Fitting a nanobody to an archaeal thioredoxin domain-containing protein

The surface covered in this study was a patch on an archaeal thioredoxin domain-containing protein, formed by two helical stretches and their adjoining loops. It mixed aromatic rings with small polar and acidic side chains. The binder was a nanobody, a single antibody domain with three variable loops called CDR1, CDR2 and CDR3. Nothing was measured: the structures were predicted, and every judgment about binding was drawn from them.

Target sequence: MRQSAVLWVMLLNLVLAGCTSPNNDLYSGEDISPNKAYRNFELIDSNNTTFNSSSIEGRVTVVNFFLTNCYDACSFITVDLKSLYDEFSVELEENLTFLSITVDPWRDGPGDLIDYMNYFNTSWTYLTTDDFVDGNFSSVEQIWSDFGITVVLTESQNSTSIEGRGHTVYYDVEHTNGIVIVGKDGLQRVRWSEDNWNLDGIKSDLALILQE

Starting nanobody: QVQLVESGGGSVQAGGSLRLSCAASGSTSRILRMGWFRQAPGKEREGVAALNTPNGETYYADSVKGRFTVSLDNAKNTVYLQMNSLKPEDTALYYCAALLRFPSGSFRPEDYDYWGQGTQVTVSA

This is the structural model for those sequences.
Amino acid sequence: MRQSAVLWVMLLNLVLAGCTSPNNDLYSGEDISPNKAYRNFELIDSNNTTFNSSSIEGRVTVVNFFLTNCYDACSFITVDLKSLYDEFSVELEENLTFLSITVDPWRDGPGDLIDYMNYFNTSWTYLTTDDFVDGNFSSVEQIWSDFGITVVLTESQNSTSIEGRGHTVYYDVEHTNGIVIVGKDGLQRVRWSEDNWNLDGIKSDLALILQE
Amino acid sequence: QVQLVESGGGSVQAGGSLRLSCAASGSTSRILRMGWFRQAPGKEREGVAALNTPNGETYYADSVKGRFTVSLDNAKNTVYLQMNSLKPEDTALYYCAALLRFPSGSFRPEDYDYWGQGTQVTVSA
């Protein structure tokens, strides 16, 4: 299947600029090479409690980007993450943690996160923020940037418009769906998105990263 | 993407029971709610019962509470509607529907993404 890196005639001349390298593909997902860091951050969780990223240092972290008012992929991604979470339960707390971070802080408050968690029967950490200043949610936008997540608000399309925090909001959110698995050293290892989503591949990658 | 096939409809006398089945195939892991709807001649389609697939919570219209039970067999991707103490008012074409979005709590037919063709239930006095 492979996109044709091979087919990329420019491969011989573009190996320095090539998109993929077969011999360097440790993971089934998209390798993040060179491994990228993220800046320390503070957000609020579903219990309206401050979450500090220092609390996950030393553990492998599965970081998911989602919104509660999601039309397509968020739902099956969350279902698959539940399966992943349950399968790797022996590793939780000491070696592994999961984070789901909103891309829709305008509508996703702590209570909305609780409703989502109850619906999917999930129990890991879900994060939002309320630090709206000068037109931005700077804390969560920093995180989106560090993880390469694009977030775009577009004109509302109908029944997906719901009340925002304190007022009616008429928009849809387009964003990069998926997860990033972060190693114990805080460096990003692999990305899985809606386009390449494969739970068995994700399980394989997570197992490899946990053994580092 | 998702196909739904209902079965189990038929004729029964008032006070009787029927069990409807809805077998789902295709992208079934994406289904977040399975709903049963019904439509009697000359009336609008109305919600009967629903089940949230991730957490198993169930919801019922007031007119069927205590008489109807919705359940799910994950292994067979099949949702059931057990209908007990049937009344002539329960006569309708019964539809299975699947919702693939995080629901806002509604029994509205327009919120559901996929529909079966329906199975007839007739309850005689």

Residues were numbered sequentially along each chain, without an antibody numbering scheme. Each design was made from, and compared with, the best one so far, called the template. All substitutions were in the nanobody. The first template was the starting sequence, which the prediction could not place on the target with confidence.

Leu32Glu, in CDR1, came out behind in the prediction. The substitution replaced a hydrophobic side chain with a negatively charged one, but neither version had a reliable position on the target, so no contact could explain the difference.

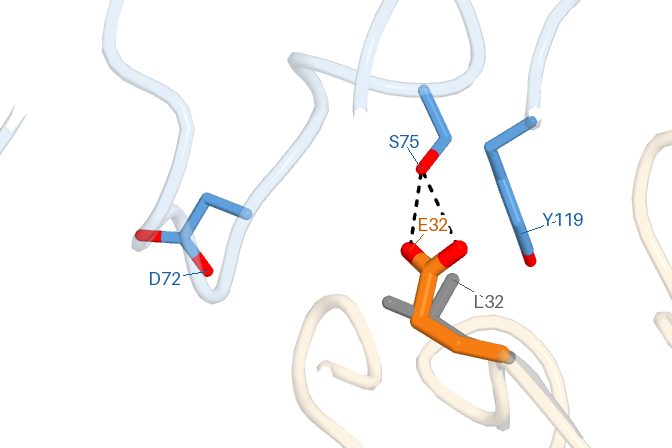
Leu32Glu near target Asp72, Ser75 and Tyr119, with the old binder laid onto the new pose, the old side chain gray, the new one orange and target residues blue. These views use one predicted model apiece and draw its polar contacts as dashes; the description keeps to bonds found in a majority of the models.

Leu32Ser also ranked worse, and its placement remained uncertain. Serine is small and neutral where glutamate is longer and charged. That both fell behind leucine suggested, tentatively, that position 32 preferred a nonpolar side chain.

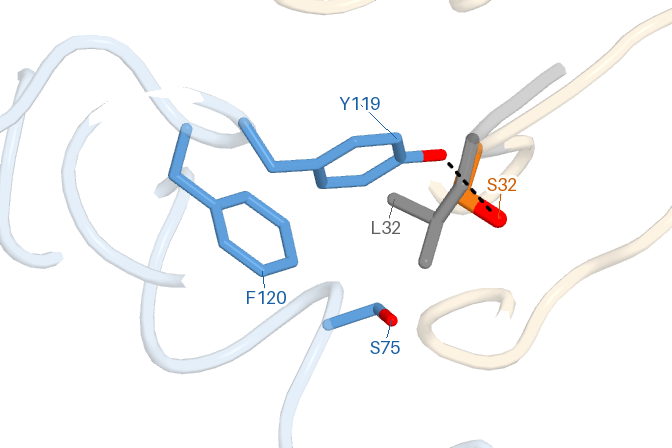
Leu32Ser with target Ser75, Tyr119 and Phe120.

Arg33Tyr, at the next CDR1 position, underperformed in silico. Exchanging a flexible positive side chain for an aromatic ring produced no trustworthy complex, leaving the cause unknown.

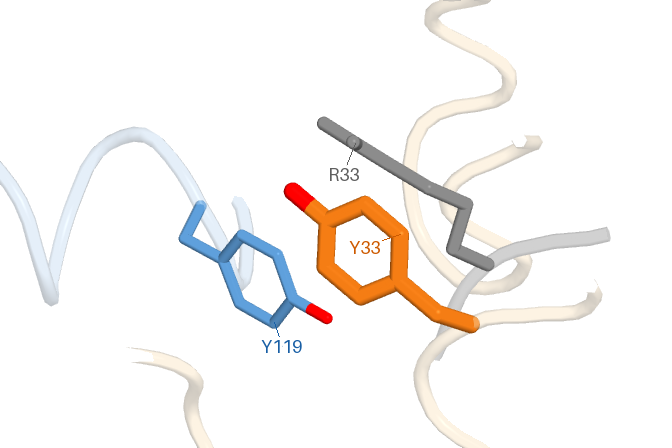
Arg33Tyr with target Tyr119.

With Asn52Phe, in CDR2, the nanobody was predicted to bind more weakly. A small amide that could form hydrogen bonds became a bulky nonpolar ring. Again there was no dependable interface to interpret, and the starting sequence remained the template.

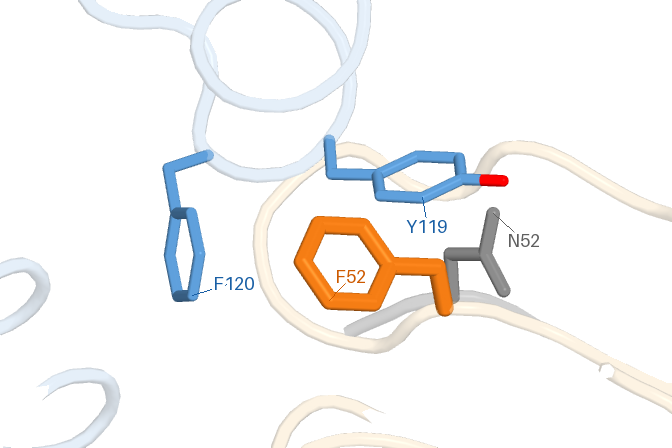
Asn52Phe with target Tyr119 and Phe120.

Leu32Ile+Ser104Lys, in CDR1 and CDR3, came out far ahead in the prediction and became the template. The nanobody now had a well-defined position. Its Ile32 lay against Ser75, Tyr119 and Phe120 on the target's helices and made a backbone hydrogen bond to Tyr119, while its Lys104 formed a hydrogen bond to Thr68 in a target loop. Isoleucine offers a compact hydrophobic surface suited to aromatic rings, and lysine can reach polar groups beyond the range of serine. Because the two arrived together, neither could be given the credit alone.

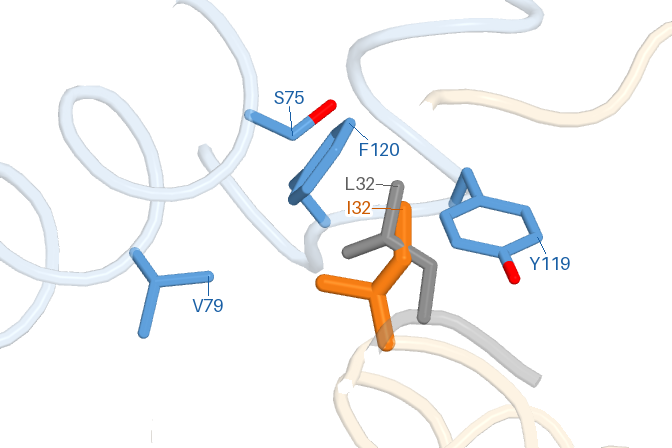
The Leu32Ile substitution with target Ser75, Val79, Tyr119 and Phe120.

Ile32Phe ranked far worse. Where isoleucine had fitted against target Ser75, Tyr119 and Phe120, phenylalanine left the whole nanobody without a convincing placement. Both residues are hydrophobic, so size or shape was the likely problem.

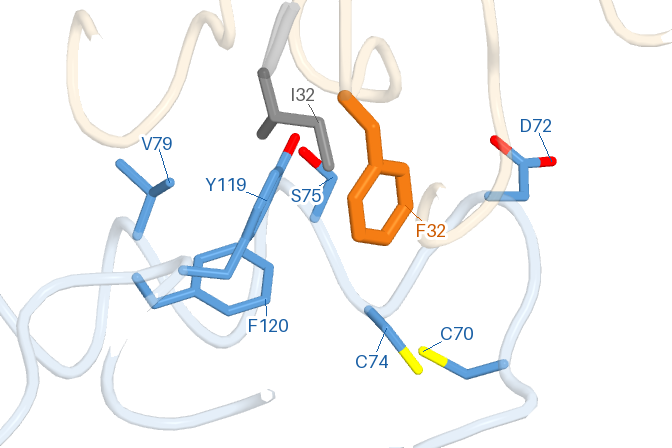
Ile32Phe with target Cys70, Asp72, Cys74, Ser75, Val79, Tyr119 and Phe120.

Phe102Tyr, in CDR3, outperformed the template in silico and was carried forward. Either ring rested against target Thr68, Tyr116, Tyr119 and Phe120, and the backbone at position 102 kept its hydrogen bond to target Ser75. Tyrosine added a hydroxyl while preserving the aromatic packing, but no new contact appeared in this model to account for the gain.

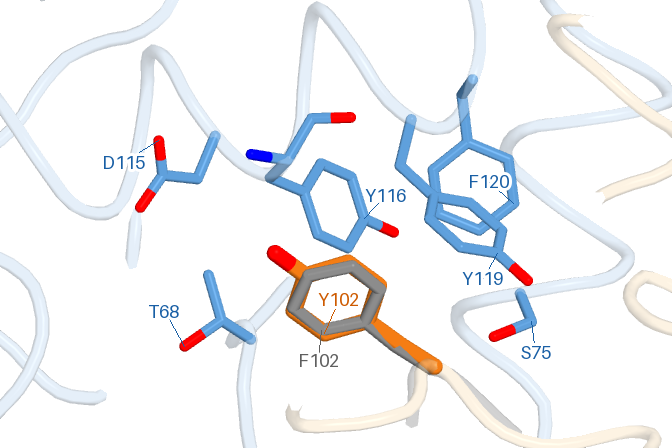
Phe102Tyr with target Thr68, Ser75, Asp115, Tyr116, Tyr119 and Phe120.

Arg101Val, also in CDR3, was predicted to bind more tightly and became the next template. Arginine and valine both packed against Tyr71 in the target loop, so the contact did not require a long, charged side chain. A short, branched one may have supplied it while steadying CDR3, although that was an inference. In the resulting template, the nanobody's Tyr102 also made a hydrogen bond to the backbone of target Tyr116.

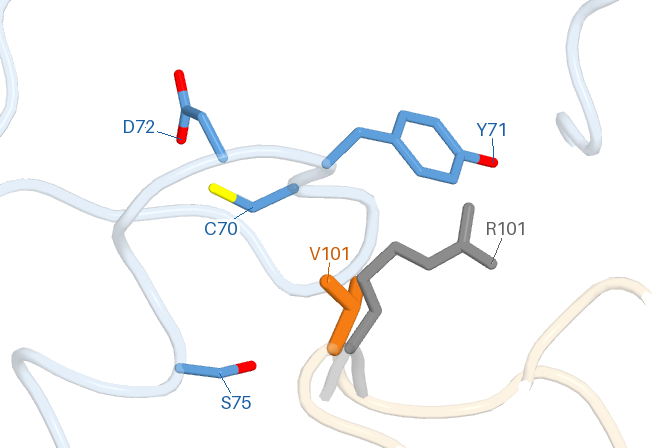
Arg101Val with target Cys70, Tyr71, Asp72 and Ser75.

Asn52Ile fell far behind in the prediction. In CDR2, asparagine had both touched target Tyr119 and formed a hydrogen bond with it, whereas isoleucine could only touch it. The bond from the nanobody's Tyr102 to the target's Tyr116 backbone disappeared too. Added hydrophobic surface apparently did not make up for the lost polar contacts.

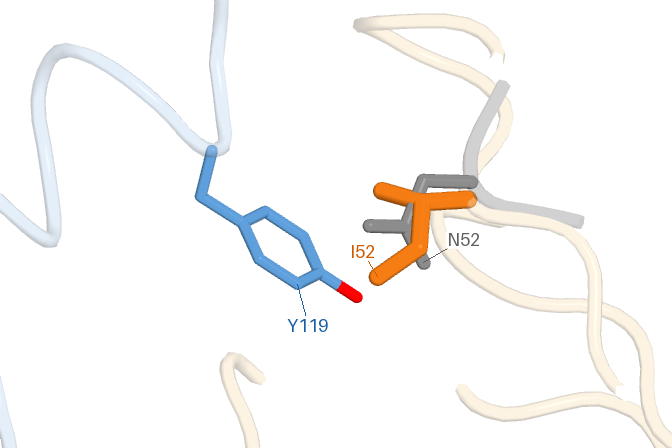
Asn52Ile with target Tyr119.

Tyr102Phe, a return to the original residue, ranked far worse. Phenylalanine retained the packing against target Thr68, Tyr116, Tyr119 and Phe120 and the backbone bond to Ser75, but lost the hydrogen bond to the Tyr116 backbone. Since the two side chains differ only by a hydroxyl, this was good evidence that the group mattered in the model.

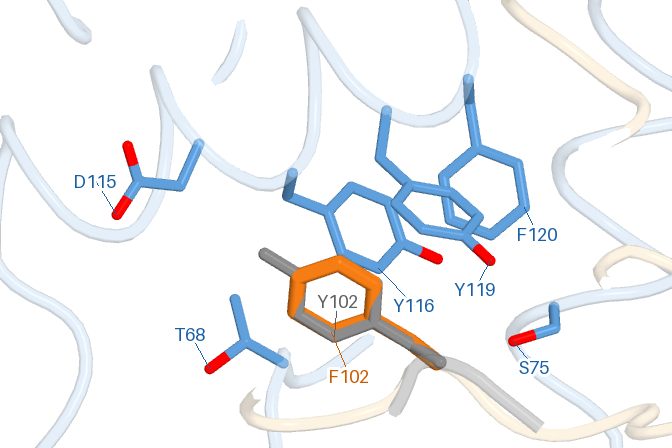
Tyr102Phe with target Thr68, Ser75, Asp115, Tyr116, Tyr119 and Phe120.

For Pro54His, in CDR2, predicted binding was much weaker. Proline had sat against target Tyr119 and Phe120, while histidine met Val79 and Phe120. The nanobody's Ile32 and Asn52 lost their existing hydrogen bonds to Tyr119, and its Asn55 no longer packed there. A new bond from Asn52 to that residue's backbone and a salt bridge from nanobody Arg30 to target Asp80 did not compensate. Proline's small, rigid ring probably helped hold the loop in shape around Tyr119.

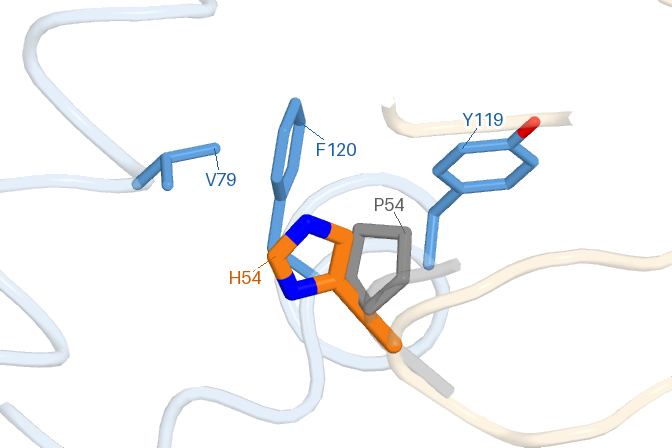
Pro54His with target Val79, Tyr119 and Phe120.

Val101Leu underperformed in silico. Both side chains lay against target Tyr71, so the contacts did not explain the drop. Valine had now ranked above both arginine and leucine, consistent with a preference for a short side chain branched close to the backbone.

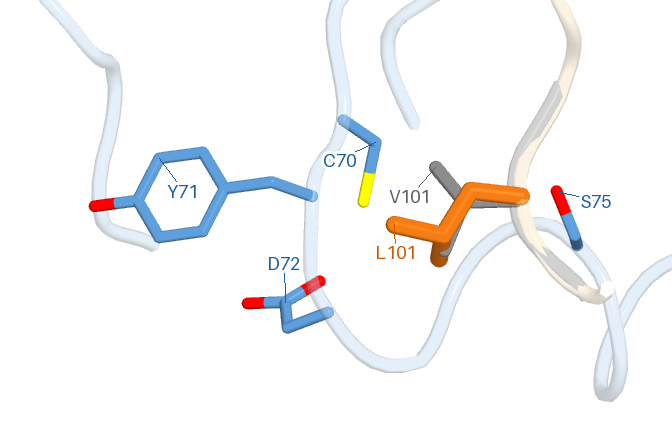
Val101Leu with target Cys70, Tyr71, Asp72 and Ser75.

Ile32Arg+Tyr102Arg came out far behind in the prediction, and the complex could no longer be modelled with confidence. Both original residues had packed against target Tyr119 and Phe120. Putting two long, charged side chains on that aromatic surface was plausibly costly, though their separate effects could not be told apart.

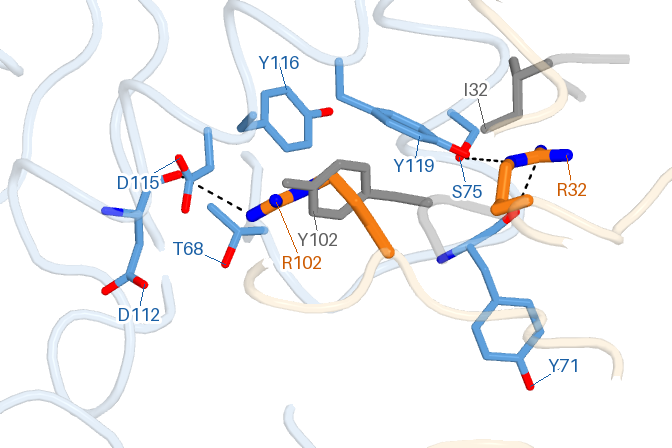
Ile32Arg+Tyr102Arg with target Thr68, Tyr71, Ser75, Asp112, Asp115, Tyr116 and Tyr119.

Tyr102Val was predicted to bind far more weakly. Valine still touched target Tyr116 and Tyr119, but gave up Thr68, Phe120 and the hydrogen bonds to Ser75 and the Tyr116 backbone. The nanobody shifted: its Ser29 replaced Arg30 against target Phe76, Arg30 moved to target Asp72 and Ser75, and its Asn55 let go of target Asn118 and Tyr119. Valine seemed too small to anchor CDR3 as tyrosine had.

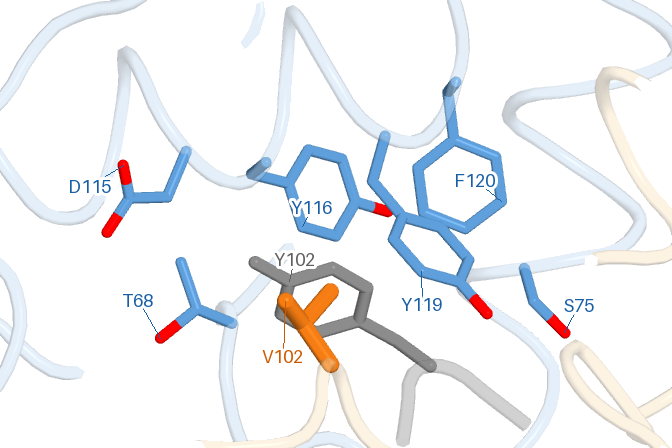
Tyr102Val with target Thr68, Ser75, Asp115, Tyr116, Tyr119 and Phe120.

Ile32Thr+Val101Tyr ranked far worse. Threonine kept isoleucine's contacts with target Tyr119 and Phe120, and tyrosine kept valine's with target Tyr71, yet the nanobody's Tyr102 lost its bond to the target's Tyr116 backbone. Greater polarity at 32 or extra bulk at 101 could have disturbed the fit, and this design could not distinguish them.

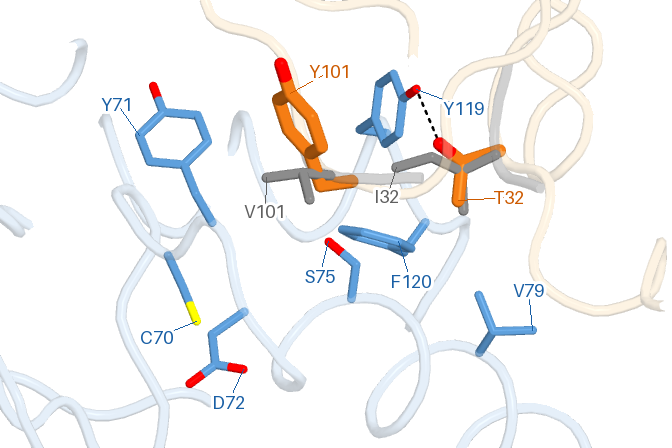
Ile32Thr+Val101Tyr with target Cys70, Tyr71, Asp72, Ser75, Val79, Tyr119 and Phe120.

Arg33Ser+Asn52Ile underperformed by a wide margin in silico. Position 33 only grazed target Tyr119 with either residue. As with Asn52Ile alone, the hydrogen bonds from position 52 to target Tyr119 and from Tyr102 to the target's Tyr116 backbone were lost. The nanobody's Pro54 also left Tyr119, while its Lys104 gained a bond to target Thr68. Since Asn52Ile had caused a large drop by itself, little could be concluded about Ser33.

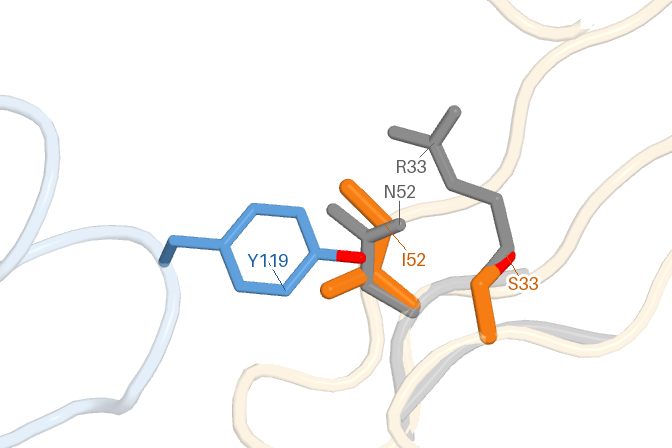
Arg33Ser+Asn52Ile with target Tyr119.

Tyr102Trp came out far behind in the prediction. Tryptophan packed against the same target residues and kept the backbone bond to Ser75, but like phenylalanine it made no hydrogen bond to the Tyr116 backbone. A larger ring was apparently no replacement for a well-placed hydroxyl.

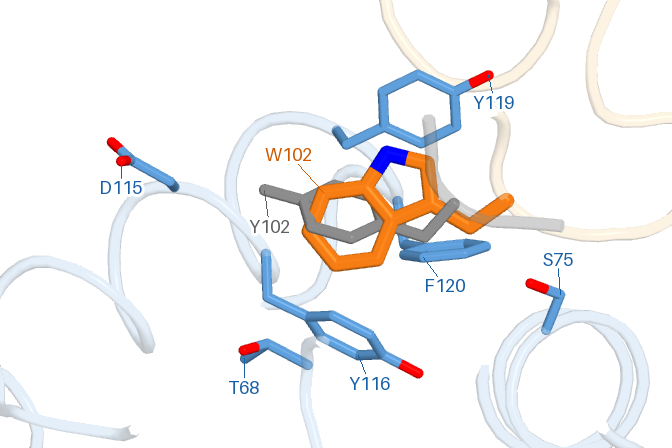
Tyr102Trp with target Thr68, Ser75, Asp115, Tyr116, Tyr119 and Phe120.

Ile32Leu+Tyr102Arg was predicted to bind much more weakly. Leucine stayed against target Tyr119 and Phe120 but lacked the backbone bond to Tyr119. Arginine kept most of tyrosine's contacts, though it bonded to the backbone of target Thr68 instead of Tyr116. The nanobody's Asn52 lost its hydrogen bond to Tyr119, and its Pro54 lost contact with that residue. New contacts from Arg30 to target Asp80, a salt bridge, and from Val101 to target Asp72 were not enough. The weakened hold on Tyr119 was a plausible cause, but could not be assigned to either substitution.

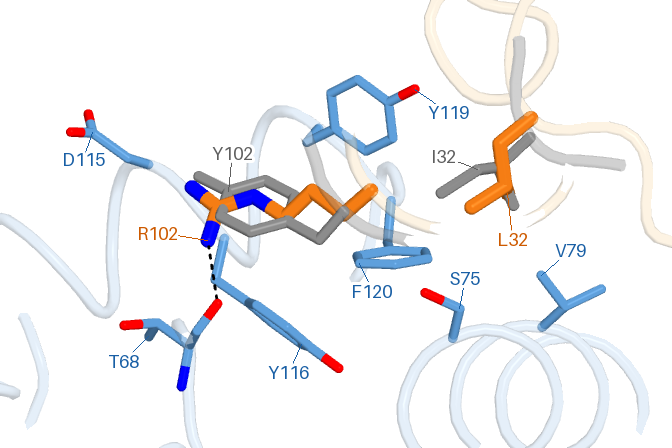
Ile32Leu+Tyr102Arg with target Thr68, Ser75, Val79, Asp115, Tyr116, Tyr119 and Phe120.

The best design overall carried Leu32Ile+Arg101Val+Phe102Tyr+Ser104Lys. It ranked far better than the starting nanobody and had a confidently predicted interface.

Final nanobody: QVQLVESGGGSVQAGGSLRLSCAASGSTSRIIRMGWFRQAPGKEREGVAALNTPNGETYYADSVKGRFTVSLDNAKNTVYLQMNSLKPEDTALYYCAALLVYPKGSFRPEDYDYWGQGTQVTVSA

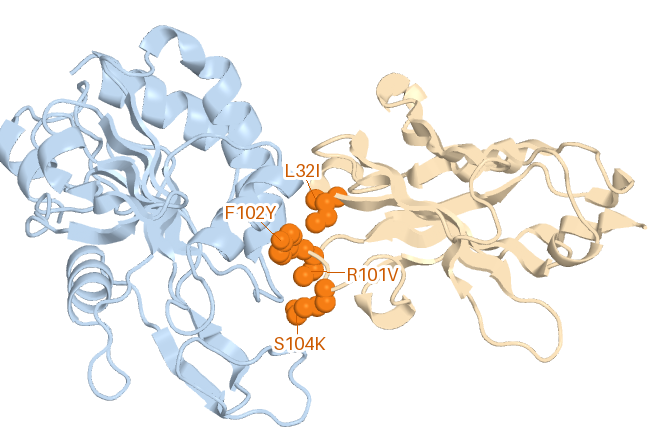
The whole final complex, with the target pale blue, the nanobody pale orange and the side chains that differ from the start as orange spheres.

The predictions favored a binder that enclosed the target's Tyr119 and Phe120 with closely fitting side chains and specific hydrogen bonds. That meant tyrosine at nanobody position 102, with its ring among the target's aromatics and its hydroxyl within reach of the Tyr116 backbone, and compact, hydrophobic isoleucine at 32. In CDR2 they favored a hydrogen-bonding asparagine at 52 and a rigid proline at 54. Against target Tyr71, short, branched valine did best at 101. Lys104 ended up packing on Tyr71 and bonding to it and target Asn69, though it was never tested alone. Nanobody Arg30 on target Phe76, Asn55 on Asn118 and Tyr119, and Pro103 on Tyr119 completed the interface but were never varied.

The predictions disfavored bulky or polar replacements at 32, hydrophobic ones at 52, histidine at 54, longer side chains at 101 and every alternative to tyrosine tried at 102. Designs that gained a salt bridge at the edge while loosening their hold on target Tyr119 ranked far worse, so the models favored preserving the packing and hydrogen bonds around that residue first.